Substitutions in an antibody Fv against an HPr domain-containing protein

The target is an HPr domain-containing protein from Thermoactinomycetaceae: MPVRKKRNFTIRAKPSLREVTQFVETARRYSSHIMVCHGKITANSKGLLGLVSLFVGVESGDQLVLTAAGPDAEQALKQLSDFFHNIPIYEGTSLEASVQNEQTSR

The starting antibody Fv, with VH and VL each numbered sequentially from its first residue: VH: EVQLVESGGGLVQPGGSLRLSCAASGFTFISYTMHWVRQAPGKGLEWVAGIISIVGFAYYADSVKGRFTISADTSKNTAYLQMNSLRAEDTAVYYCARENDDESDTFDYWGQGTLVTVSS VL: DIQMTQSPSSLSASVGDRVTITCRASQDIRKYLAWYQQKPGKAPKLLISWASSLQSGVPSRFSGSGSGTDFTLTISSLQPEDFATYYCQQNLRIKVTFGQGTKVEIK

Every structure and every outcome described here is computed, not measured, so each statement about binding is a prediction.

The first mutant carries two neighboring substitutions in CDR-L3, VL Leu92→Val and VL Arg93→Thr. It scores far below the starting design, which stays as the template. In the template, VL Leu92 makes a backbone hydrogen bond to target Arg28 and packs against target Arg29, while VL Arg93 lies against target Glu25, with target Arg29 uncomfortably near. The mutant's predicted complex is too uncertain to show what replaces these contacts. One likely factor is that threonine lacks the positive charge that suits Glu25, but the two substitutions are not separated.

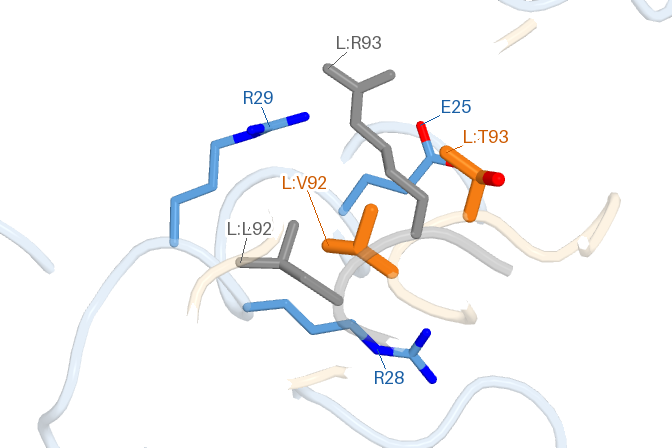
VL Leu92→Val and Arg93→Thr near target Glu25, Arg28 and Arg29, with the old side chains in gray, the new ones in orange and the target's residues in blue. Throughout, dashed lines are the polar contacts of just the one model drawn; a bond that most other predictions lack is treated as absent in the text.

The next mutant pairs VH Phe57→Tyr in CDR-H2 with VL Ile94→Val in CDR-L3. It is predicted to score above the template, and both substitutions are carried forward. The contacts hardly change: residue 57 packs on target Leu17 before and after, and residue 94 keeps its packing on target Thr21 and Leu48 along with its backbone hydrogen bond to target Glu25. Both replacements are conservative, since tyrosine keeps the aromatic ring and valine stays nonpolar. The contacts do not explain the gain, nor show which substitution brings it.

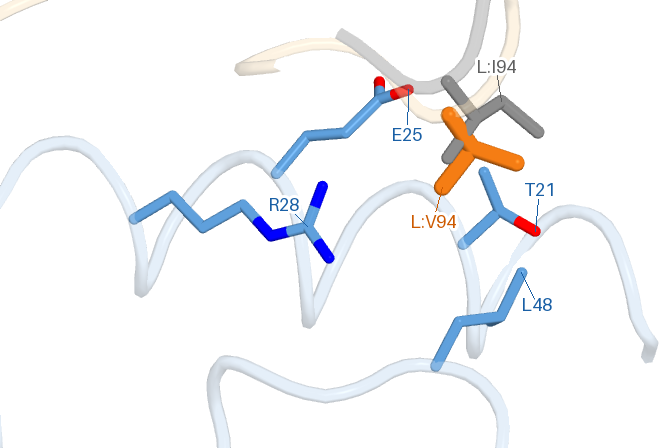
VL Ile94→Val beside target Thr21, Glu25 and Leu48.

Another CDR-L3 mutant combines VL Leu92→Thr with VL Arg93→Ser. The prediction puts it far below the template, which is unchanged. In the current template VL Arg93 forms a salt bridge with target Glu25, and VL Leu92 still packs on target Arg29 and bonds through its backbone to target Arg28. Again the mutant has no dependable modelled arrangement to inspect. Serine, like threonine before it, is small and uncharged, so it cannot form that salt bridge. This is consistent with a need for arginine at position 93, although residue 92 changes at the same time here too.

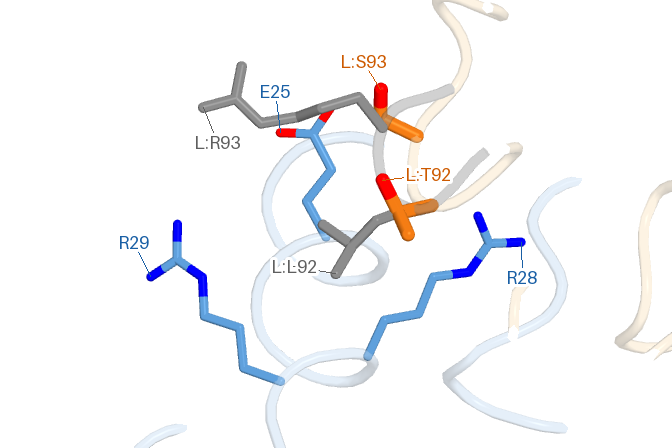
VL Leu92→Thr and Arg93→Ser near target Glu25, Arg28 and Arg29.

In VH, Ser31→Gly in CDR-H1 is joined by Tyr59→Arg in CDR-H2. This mutant scores far below the template in the prediction, and neither substitution is kept. Both original residues make only light contact, VH Ser31 with target Leu49 and VH Tyr59 with target Leu48. The mutant's own contacts cannot be read with confidence. Arginine may be the larger problem, because it brings a positive charge towards a nonpolar leucine, but the pair leaves this open.

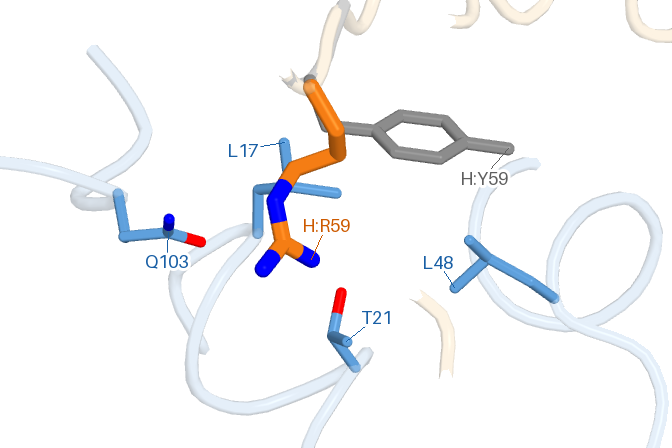
VH Tyr59→Arg, laid onto the template's pose, near target Leu17, Thr21 and Leu48.

A single substitution in CDR-H3 follows, VH Glu103→Thr. Its predicted score is level with the template's, and the template stays as it is. VH Glu103 has only a slight contact with target Asn44, and threonine keeps no steady contact at all. The modelled pose shifts a little, and VL Leu92 gains packing on target Arg28. A plausible reading is that the glutamate contributes little here, so losing its charge costs little.

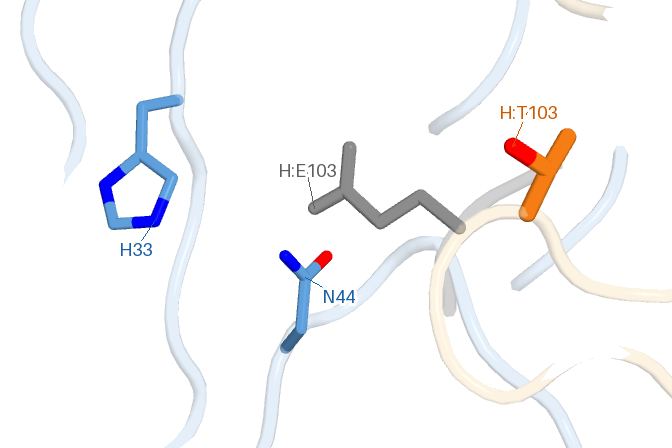
VH Glu103→Thr near target His33 and Asn44.

VH Tyr59→Phe, in CDR-H2, is tested alone. The mutant and the template are predicted to score about the same, so the tyrosine remains. Its light touch on target Leu48 gives way to no steady contact, and the pose moves. Phenylalanine differs from tyrosine only in lacking the hydroxyl group, which suggests that this hydroxyl matters little.

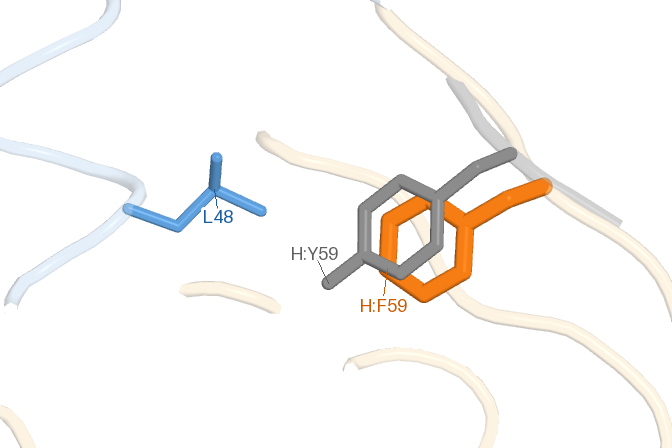
VH Tyr59→Phe near target Leu48.

The next pair is VH Tyr57→Gln in CDR-H2 and VL Lys95→Tyr in CDR-L3. Predicted far below the template, this mutant is set aside. VH Tyr57 packs on target Leu17, whereas VL Lys95 merely grazes target Glu25. No reliable set of contacts emerges for the mutant. Glutamine has no aromatic ring to lay against Leu17, which may account for much of the loss, though the change at VL position 95 could also contribute.

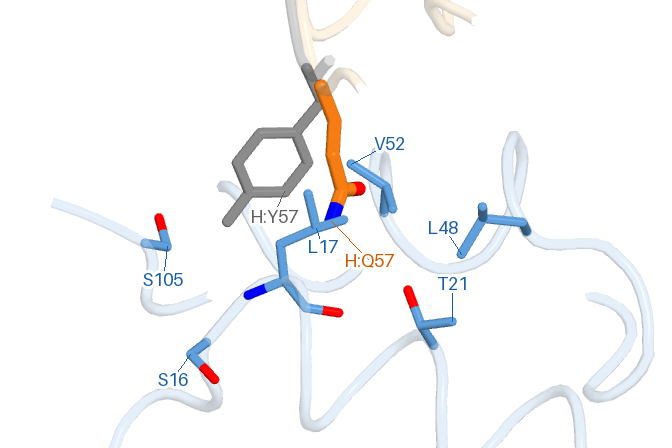
VH Tyr57→Gln, laid onto the template's pose, near target Leu17, Thr21 and Leu48.

Two VH substitutions come next, Thr33→Lys in CDR-H1 and Asp105→Glu in CDR-H3. The mutant is predicted to score far below the template, which does not change. VH Thr33 lightly touches target Leu49, and VH Asp105 forms a salt bridge with target Arg28. The model does not settle on a trustworthy pose. Glutamate keeps the negative charge of aspartate, so the lysine, which places a charge next to a leucine, is the easier of the two to suspect. The pair does not prove it.

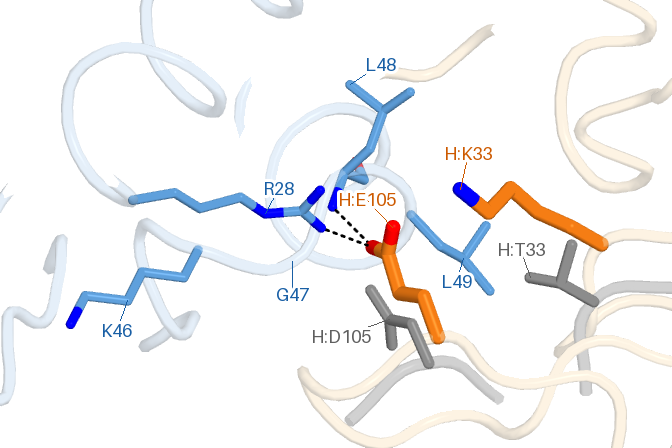
VH Thr33→Lys and Asp105→Glu near target Arg28, Leu48 and Leu49.

VH Tyr57→Thr in CDR-H2 is then combined with VL Tyr32→Glu in CDR-L1. Once more the computed score falls far below the template's, and both tyrosines stay. VH Tyr57 packs on target Leu17 and VL Tyr32 on target Arg28; what the new residues do is not clear from the prediction. Both replacements remove an aromatic ring, a likely shared weakness. Glutamate's charge is opposite to that of Arg28, yet it does not rescue this pair.

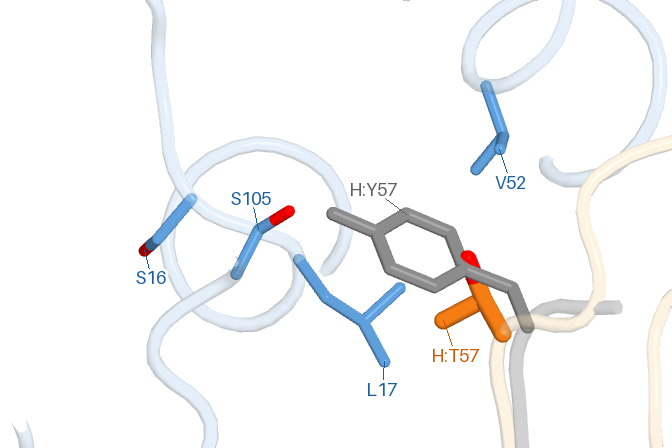
VH Tyr57→Thr, laid onto the template's pose, near target Leu17 and Val52.

VH Thr33→Ile, in CDR-H1, is made by itself. It is predicted to score far above the template and becomes part of the new one. Where threonine only brushes target Leu49, isoleucine packs on both target Leu48 and Leu49. The likely reason is simple: a larger, fully nonpolar side chain suits a pair of leucines better than a small polar one.

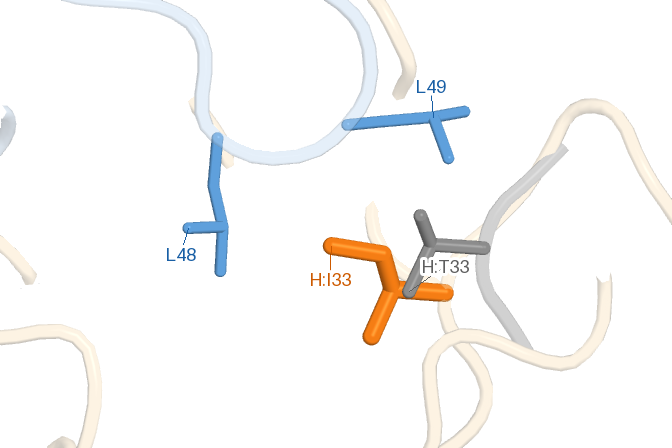
VH Thr33→Ile near target Leu48 and Leu49.

The following mutant has VH Tyr59→His in CDR-H2 and VL Tyr32→Asn in CDR-L1. It scores far below the template in the prediction, and both substitutions are dropped. In the new template VH Tyr59 packs on target Leu48 and Glu102; histidine only skims Leu48. VL Tyr32 packs on target Arg28, while asparagine instead uses its side chain to hydrogen-bond the backbone of Arg28. The pose shifts, costing VL Gln27 its hydrogen bond to target Arg29 and VL Arg30 its bonds to the backbones of target Arg28 and Tyr30. Some contacts appear elsewhere, including VH Ile52 on target Leu49, but they do not make up the difference. Losing tyrosine's broad packing surface at both positions probably hurts, in shares that cannot be told apart.

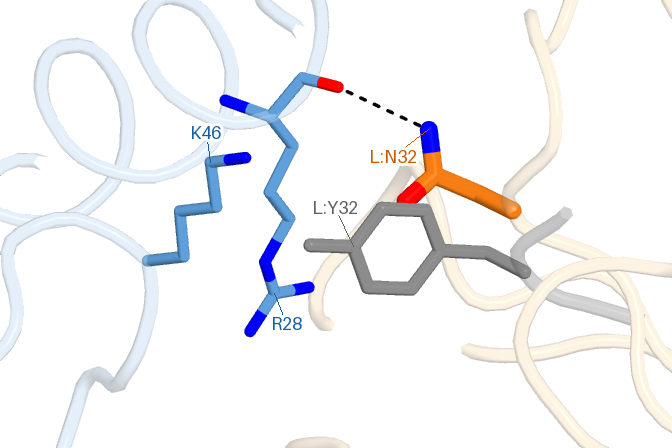
VL Tyr32→Asn near target Arg28 and Lys46.

In CDR-H3, VH Asp105→Pro is tried alone. This mutant scores above the template in the prediction, and proline is carried forward. The aspartate's salt bridge with target Arg28 disappears, and proline packs on the same arginine. The salt bridge is evidently not essential in the model, but the contacts do not explain why proline does better.

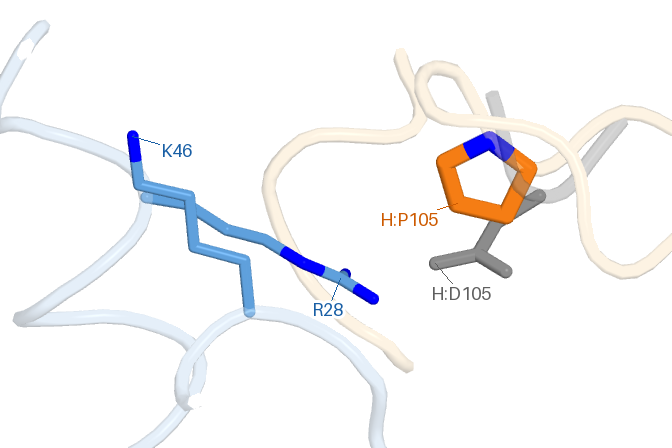
VH Asp105→Pro near target Arg28 and Lys46.

VL Val94→Leu, in CDR-L3, is also a single substitution. It is predicted to score below the template, so valine stays. Leucine repeats valine's own contacts, packing on target Thr21, Glu25 and Leu48 and keeping the backbone hydrogen bond to Glu25. The differences lie elsewhere: VH Ile52 loses its packing on target Val52, while VH Val55 gains target Leu17 and VL Arg30 gains target Tyr30. Perhaps the bulkier leucine disturbs the surrounding fit.

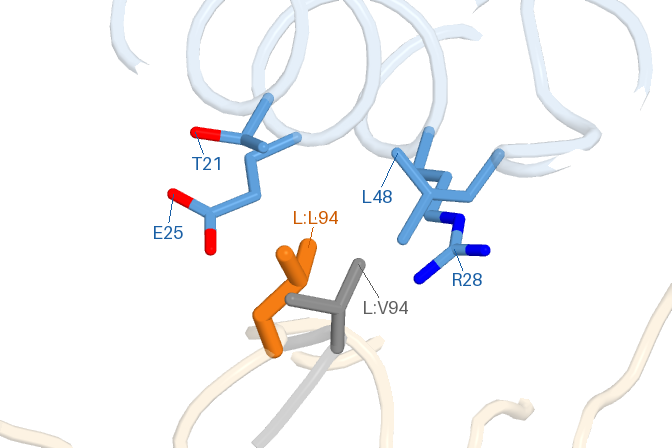
VL Val94→Leu near target Thr21, Glu25 and Leu48.

VH Val55→Pro changes one residue in CDR-H2. The prediction cannot separate it from the template, and valine is retained. Either residue packs on target Val52 and Val56. Both are compact and nonpolar, which probably explains why the exchange makes so little difference.

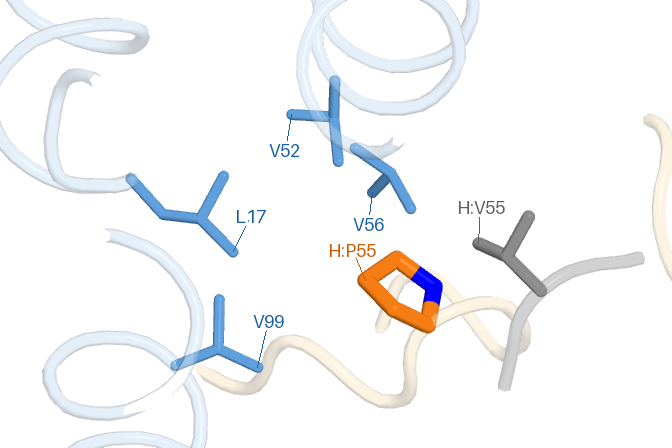
VH Val55→Pro near target Leu17, Val52 and Val56.

VH Ile33→Gln in CDR-H1 is paired with VL Tyr32→Trp in CDR-L1. The mutant is predicted to score about level with the template, which is left unchanged. Glutamine only lightly touches target Leu48 and Leu49, where isoleucine packs firmly. Tryptophan packs on target Arg28 as tyrosine does, adds target Lys46, and hydrogen-bonds through its side chain to the backbone of Arg28; VH Tyr57 also gains a hydrogen bond to target Thr21. The new contacts may offset the weaker packing at position 33, but only separate substitutions could show that.

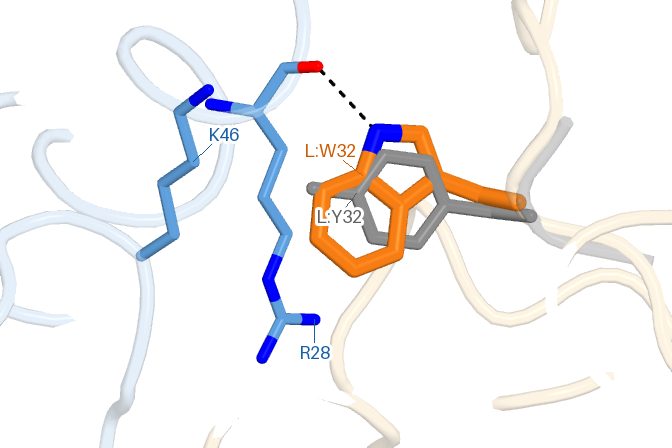
VL Tyr32→Trp near target Arg28 and Lys46.

The best design is therefore the template with VH Thr33→Ile, VH Phe57→Tyr, VH Asp105→Pro and VL Ile94→Val, predicted to score far above the starting design: VH: EVQLVESGGGLVQPGGSLRLSCAASGFTFISYIMHWVRQAPGKGLEWVAGIISIVGYAYYADSVKGRFTISADTSKNTAYLQMNSLRAEDTAVYYCARENDDESPTFDYWGQGTLVTVSS VL: DIQMTQSPSSLSASVGDRVTITCRASQDIRKYLAWYQQKPGKAPKLLISWASSLQSGVPSRFSGSGSGTDFTLTISSLQPEDFATYYCQQNLRVKVTFGQGTKVEIK

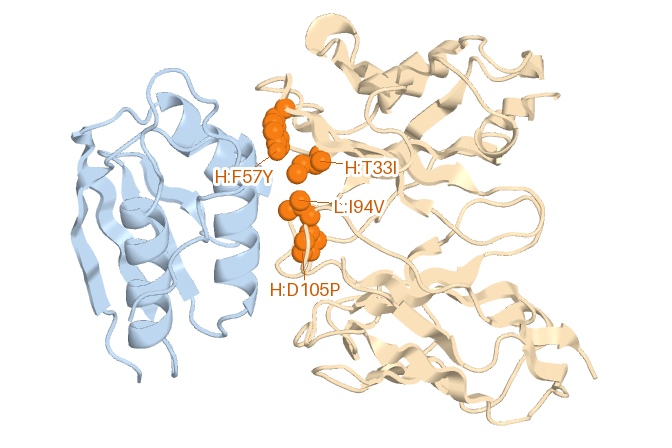
The whole complex of the best design, with the target in pale blue, the binder in pale orange and the side chains that differ from the start as orange spheres.

Taken together, the predictions favor a binder that meets this target with a nonpolar VH surface and a VL surface suited to arginines. Around target Leu48, Leu49, Val52 and Val56, they favor nonpolar side chains at VH 33, 52 and 55. Isoleucine at VH 33 has the clearest support, because it was tested alone; VH 52 was never varied. An aromatic residue is favored at VH 57, against target Leu17, and at VH 59, near target Leu48, where phenylalanine does as well as tyrosine. Lysine at VH 33 and arginine at VH 59 are best avoided beside these leucines, though each was tested only in a pair.

On the VL side, the predictions favor an aromatic residue at position 32 against target Arg28, arginine at 93 facing target Glu25, leucine at 92, and valine rather than leucine at 94. The evidence at 32, 92 and 93 comes only from paired substitutions. VL Gln27, Asp28, Arg30 and Asn91 also hydrogen-bond to the target's Arg28 to Tyr30 stretch, but were never varied, so their importance is untested. At VH 105, proline is favored over a salt bridge to Arg28, and VH Glu103 appears replaceable.